# A nanobody against a helical face of a VapC toxin

An arginine stands at one edge of this site, offering hydrogen bonds beside a patch of leucine, isoleucine and phenylalanine side chains. The target is a VapC family toxin from a type II toxin-antitoxin system of Spirosomataceae. All structures and binding outcomes here were predicted, and none was measured.

Target sequence: MNGSKYFLDTNAITALLQGKDNLVNVLKNASWIGISIINQLEFLANPNLKEEDITIFQSFLDRIEVIGLGNDNKDLLSLTLEIRKRNKLKLPDSIIAASAIYHKSILITNDFAFDNIKSLKVIRSQK

Starting nanobody: DVQLVESGGGLVQPGGSLRLSCAASESTLSDYNVAWYRQGPGEQRELVAVIMVVLGTVYADSVKGRFTISRDNAKNMVYLLMSNLRPEDTAVYYCNRLSSEPWGQGTQVTVSS

Here is the predicted structure of the unmutated complex.
């Protein structure tokens, strides 16, 4: 029926796990939720994480797709480089944007760097 | 104004069962991630279980397989069904929206012969 596909930036992951009302309402009918391995690393690198945060995050990882980037996916590599060049994005953001586009998903983020990328639909992870 | 109220605690023998209830006076609980916590004598408050709107349920390792968190949207309630209770489950149990304050009064669960 309707269940859009969503790709979550790191700030959206945090907001979802904190139970922010608007993000919860957007995602409750999602057909697919993905994140980049970049997002996983950024979340886990936070020095202020508590053990309960890690427990909840691990359960989250079991229920969504984590998208990697390897040499075996030439199309995603090429798209990443194209996005970086055309939009002057930093490489991590280019990986995230390309992964969202490649998986035909809507990116949820508070980062305005993504706002003008062709072929990428963006929703705020707002507060 | 969201205020969550815990109930259903009591005295139970080891191996017994209890169902705790979490009620909200005005808010729709189905819109929130809701968690049960507990605090034993002289201990820090610890997470027991979470029911999330999108992502299902999470349990502390100490209660996996014995406790079940659930919600009834029609009654605007969240429950914690505790089975096979042990003396170490003795604590005051609190429900709250995940990562929220303030805390309610809690409900006492005592597991004793």
């Amino acid at each position: 029926m309707n269940g859009s596909k969503y790709f979550l930036d790191t700030n959206a992951i945090t907001a979802l796990l904190q139970g922010k009302d608007n993000l919860v309402n957007v995602l409750k009918n999602a057909s697919w939720i993905g994140i980049s391995i970049i997002n996983q690393l950024e979340f886990l690198a936070n020095p202020n994480l508590k053990e309960e945060d890690i427990t909840i995050f691990q359960s989250f990882l079991d229920r969504i797709e984590v998208i990697g980037l390897g040499n075996d996916n030439k199309d995603l590599l090429s798209l990443t480089l194209e996005i970086r060049k055309r939009n002057k994005l930093k490489l991590p953001d280019s990986i995230i944007a390309a992964s969202a586009i490649y998986h035909k998903s809507i990116l949820i983020t508070n980062d305005f760097a993504f706002d003008n990328i062709k072929s990428l639909k963006v929703i705020r992870s707002q507060k | 104004d969201v205020q969550l109220v815990e109930s259903g605690g009591g005295l139970v023998q080891p191996g017994g069962s209890l169902r705790l209830s979490c009620a909200a006076s005005e808010s729709t609980l189905s819109d929130y991630n809701v968690a049960w916590y507990r605090q034993g004598p002289g201990e820090q408050r610890e997470l027991v279980a979470v029911i999330m709107v999108v992502l299902g349920t999470v349990y502390a390792d100490s209660v996996k397989g014995r406790f079940t968190i659930s919600r009834d949207n029609a009654k605007n309630m969240v429950y914690l069904l505790m089975s096979n209770l042990r003396p170490e489950d003795t604590a005051v149990y609190y429900c709250n929206r995940l990562s929220s304050e303030p805390w309610g009064q809690g409900t006492q669960v005592t597991v004793s012969s």

Numbering runs sequentially along each chain, without an antibody scheme. Mutations always belong to the nanobody, and each trial was compared with the parent, the best design up to that point.

## CDR1 and CDR2 across the helices

Trial 1, asparagine 33 to isoleucine with valine 53 to alanine, gave a poorer predicted binder. The parent's Asn33 had hydrogen bonded to the backbone of target Leu16, and Val53 had rested against target Val24 and Lys28. The variant could not be placed reliably, but isoleucine's side chain cannot make that bond, and alanine offers less surface.

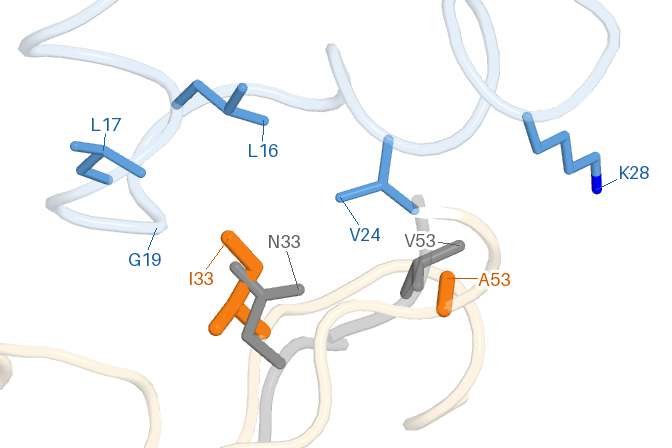
Asparagine 33 to isoleucine and valine 53 to alanine near target Leu16, Val24 and Lys28, with old side chains gray, new ones orange and target residues blue. Only one of the repeated predictions is pictured each time, with dashes for its possible hydrogen bonds; only those that persist from model to model count as bonds in the text.

In trial 2, glycine 56 to arginine with valine 58 to aspartate was computed to be strongly unfavorable. Gly56 had only grazed target Arg63, while Val58 lay against target Ser59. No dependable complex emerged. Putting one arginine beside another, or a charge in a packing position, could each have been costly.

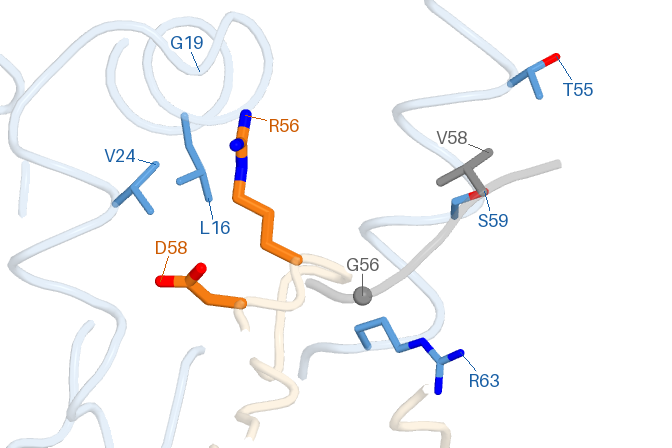
Glycine 56 to arginine and valine 58 to aspartate near target Ser59 and Arg63.

Leucine 55 to arginine with threonine 57 to valine, trial 3, was inferior by the score. Leu55 had nestled against target Leu16, Phe60 and Arg63, and the backbones of both nanobody residues had hydrogen bonded to Arg63. The new arrangement was uncertain, though a positive charge seems ill suited to a greasy patch bordered by arginine.

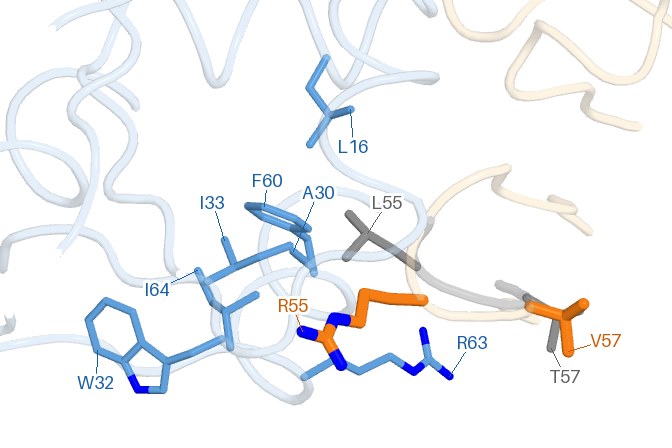
Leucine 55 to arginine and threonine 57 to valine near target Leu16, Phe60 and Arg63.

Trial 4 combined tyrosine 32 to tryptophan with valine 58 to phenylalanine and was computed to be unfavorable. Tyr32 had leaned on target Asp21, and Val58 on target Ser59. Both replacements added bulk, but without a trustworthy model, crowding is only a guess.

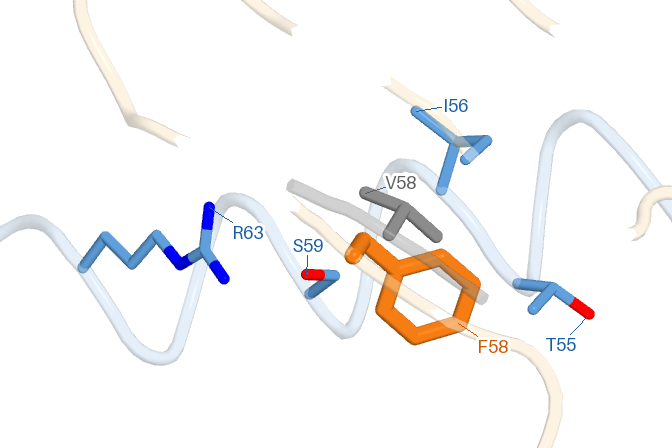
Valine 58 to phenylalanine beside target Thr55, Ile56 and Ser59.

## The hydrophobic contacts of CDR2 and CDR3

Valine 53 to tyrosine with leucine 98 to valine made trial 5 a poorer predicted binder, with no well-defined binding mode. A tyrosine ring may have been too large for Val53's place against target Val24 and Lys28. The shorter side chain at 98 may also have fitted target Ile56 less well than leucine had.

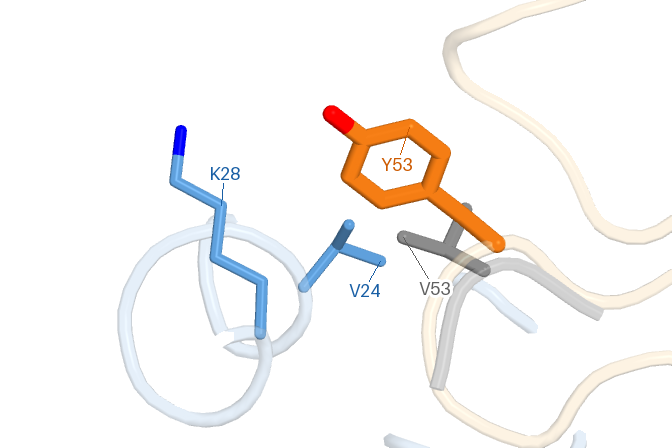
Valine 53 to tyrosine beside target Val24 and Lys28.

Trial 6, valine 54 to lysine with valine 58 to alanine, was inferior by the score. Val54 had touched target Leu27 and Lys28, so the new lysine risked repulsion from Lys28, while alanine left less to meet target Ser59. The model was too uncertain to confirm either effect.

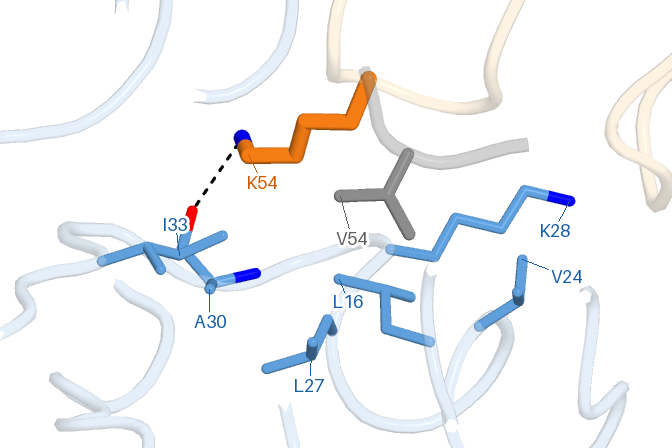
Valine 54 to lysine near target Leu27 and Lys28.

For trial 7, leucine 55 to phenylalanine with leucine 98 to proline was computed to be about neutral. Phe55 kept the leucine's contacts and backbone bond and also reached target Ile33 and Ile64. Pro98 still met target Ile56. Elsewhere, the nanobody's Asn33 gained a hydrogen bond to the backbone of target Leu17, and its Tyr37 bonded to and packed against target Glu52. However, Leu47 lost target Ile56 and Val54 lost target Lys28. The gains and losses may have canceled, and the parent was retained.

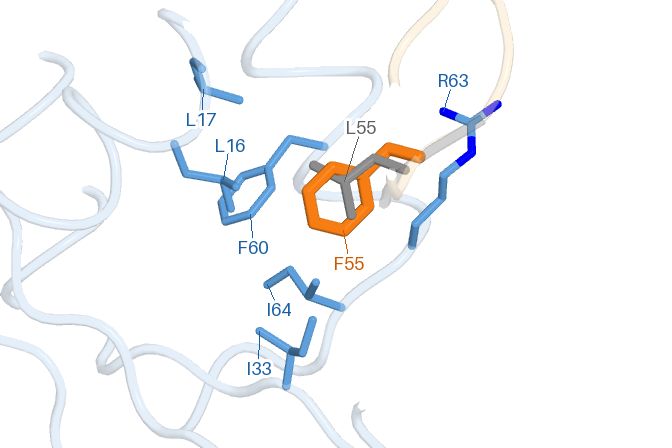
Leucine 55 to phenylalanine among target Leu16, Ile33, Phe60, Arg63 and Ile64.

Asparagine 33 to glycine with leucine 98 to valine was computed to be unfavorable in trial 8. Glycine removed the amide that could bond to target Leu16, and valine shortened the side chain facing target Ile56. Since no convincing complex formed, neither could be singled out.

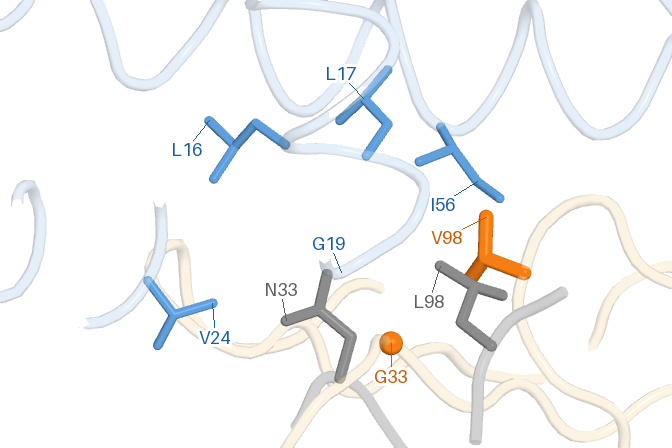
Leucine 98 to valine and asparagine 33 to glycine near target Ile56 and Leu16.

Trial 9 paired valine 50 to alanine with valine 54 to leucine and yielded a poorer predicted binder. Val50 had only brushed target Ile56, and leucine preserved the hydrophobic character facing target Leu27 and Lys28. The placement was unreliable, and the old contacts do not readily explain the decline.

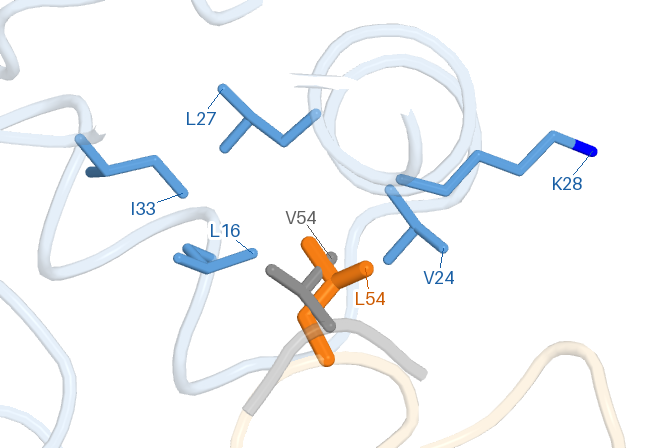
Valine 54 to leucine near target Leu16, Leu27 and Lys28.

With valine 58 to glycine and leucine 98 to alanine, trial 10 was inferior by the score. Both mutations stripped away carbon that had lain along one target helix, at Ser59 and Ile56 respectively. That plausibly weakened the packing, although the variant's own contacts could not be established.

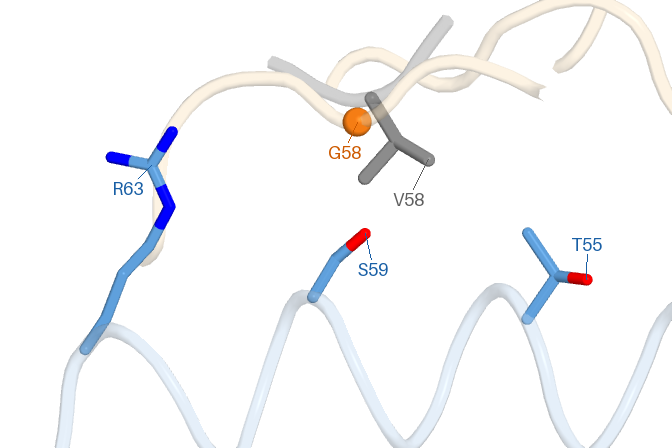
Valine 58 to glycine near target Thr55, Ser59 and Arg63.

## The CDR1 edge and the patch around target Phe60

Trial 11, aspartate 31 to alanine with methionine 52 to phenylalanine, was computed to be unfavorable. Alanine could not keep Asp31's salt bridge to target Lys28, and a rigid ring replaced a flexible methionine that had skimmed target Ile56. The resulting structure was too doubtful to show which mattered.

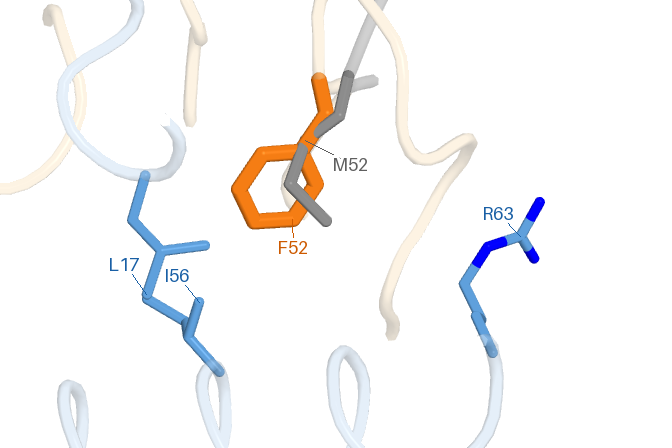
Methionine 52 to phenylalanine near target Leu17, Ile56 and Arg63.

A poorer predicted binder came from trial 12, asparagine 33 to aspartate with valine 58 to phenylalanine. Aspartate lacks the hydrogen bond donor that Asn33 could offer the backbone of target Leu16, and the ring may have crowded target Ser59. As in trial 4, a variant carrying Phe58 had no settled position, but that mutation was never tested alone.

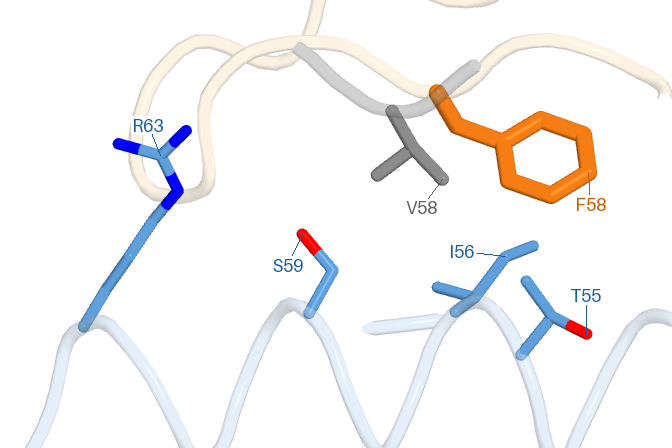
Valine 58 to phenylalanine near target Ile56, Ser59 and Arg63.

Methionine 52 to aspartate with leucine 55 to methionine was inferior by the score in trial 13. No credible docking geometry was found. A carboxylate near target Ile56 might have been costly to bury, and methionine may have fitted target Leu16 and Phe60 less snugly than leucine.

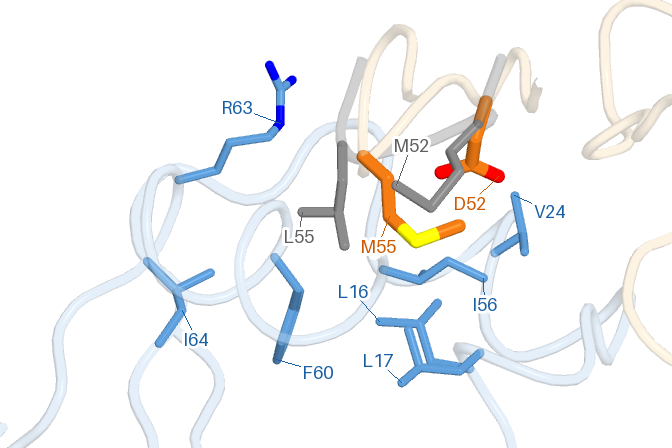
Leucine 55 to methionine and methionine 52 to aspartate near target Leu16, Ile56 and Phe60.

Trial 14, leucine 55 to isoleucine with threonine 57 to proline, gave a far better predicted binder and became the parent. Ile55 lay against target Ser59 and Phe60, giving up the leucine's packing with Leu16 and Arg63. Both mutated positions kept their backbone hydrogen bonds to Arg63, which proline can make through its carbonyl.

Nearby, the nanobody's Val50 gained packing against target Ile56, Met52 against target Leu17, and Val54 against target Leu16. The Asp31 salt bridge and Asn33 hydrogen bond were lost. Proline may have stiffened CDR2 while isoleucine let it seat more closely, but the credit belongs to the pair.

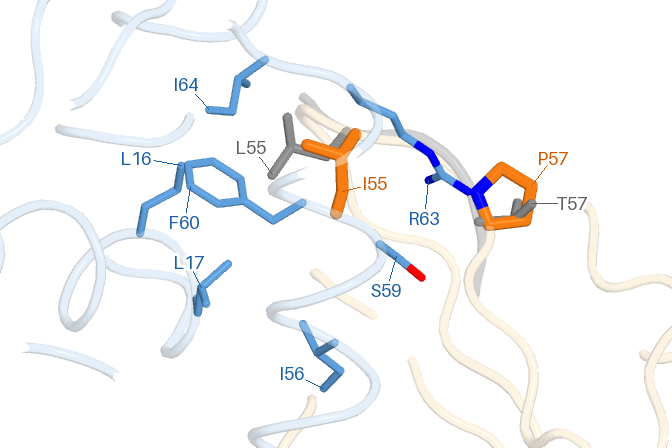
Leucine 55 to isoleucine and threonine 57 to proline near target Ser59, Phe60 and Arg63.

## The polar rim

Aspartate 31 to asparagine with serine 99 to lysine, trial 15, was computed to be favorable and was carried forward. In the parent, Asp31 only grazed target Val24 and Lys28, whereas Asn31 hydrogen bonded to Lys28. Ser99 had scarcely reached target Glu52, but the long, positive Lys99 formed salt bridges with both Glu52 and Asp53. Either new interaction could have contributed.

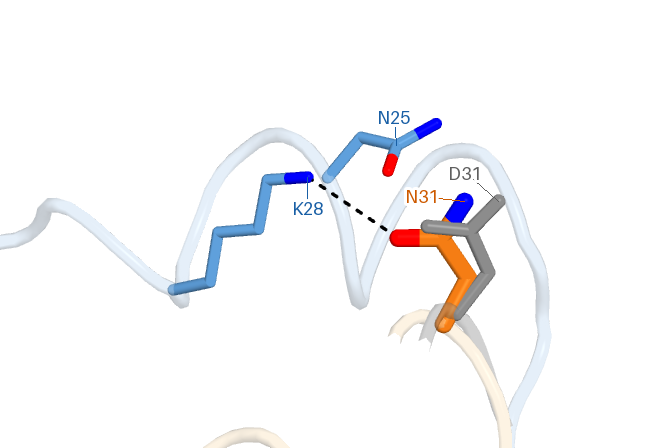
Aspartate 31 to asparagine beside target Asn25 and Lys28.

Trial 16, tyrosine 32 to histidine with asparagine 33 to aspartate, was superior by the score and was kept. The parent's Tyr32 had no consistent target contact, while His32 hydrogen bonded to target Asp21. Position 33 remained in only light contact around target Leu16 and Gly19, and the nanobody's Lys99 gained packing against target Gln18. Unlike in trial 12, aspartate replaced an asparagine that had already lost its hydrogen bond, which may explain why it was tolerated.

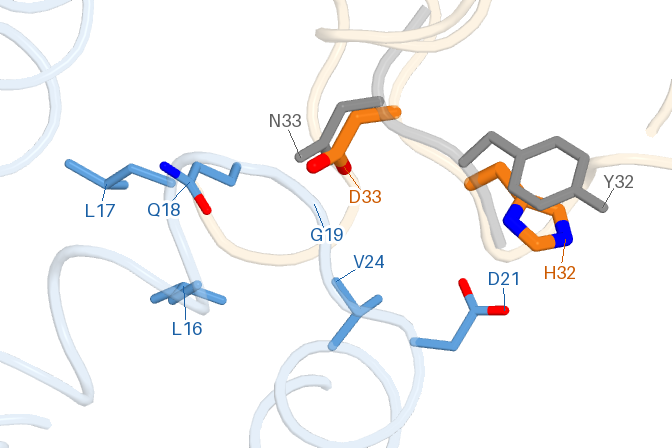
Asparagine 33 to aspartate and tyrosine 32 to histidine near target Leu16, Gly19 and Asp21.

## The whole interface

The best design came from trial 16 and carried Asn31, His32, Asp33, Ile55, Pro57 and Lys99. It was a far better predicted binder than the start, with a confidently modelled interface.

Final nanobody: DVQLVESGGGLVQPGGSLRLSCAASESTLSNHDVAWYRQGPGEQRELVAVIMVVIGPVYADSVKGRFTISRDNAKNMVYLLMSNLRPEDTAVYYCNRLKSEPWGQGTQVTVSS

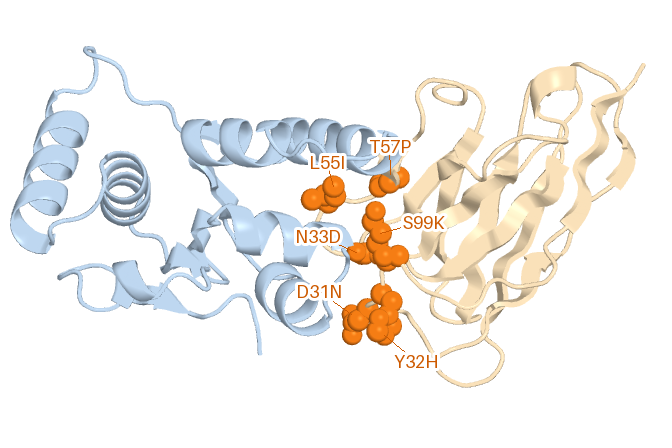
The final complex, with the target pale blue, the nanobody pale orange and side chains that differ from the start as orange spheres.

The predictions favored a hydrophobic center. Nanobody Leu47, Val50, Met52, Val58 and Leu98 surrounded target Ile56, while Val53 and Val54 covered target Leu16, Val24, Leu27 and Lys28. Ile55 met target Phe60, and together with Pro57 it presented the backbone to target Arg63.

Around the rim, they favored complementary polar groups: Asn31 for target Lys28, His32 and Arg97 for target Asp21, Tyr37 for target Glu52, and Lys99 for both Glu52 and Asp53.

They disfavored variants that added charge at nanobody positions 52, 54, 55, 56 or 58, or replaced the valines at 53 and 58 with much larger or smaller residues. Because mutations always came in pairs, these cautions are inferences. Overall, the models favored closely fitting aliphatic side chains in the middle, with the charged and hydrogen-bonding ones at the edges.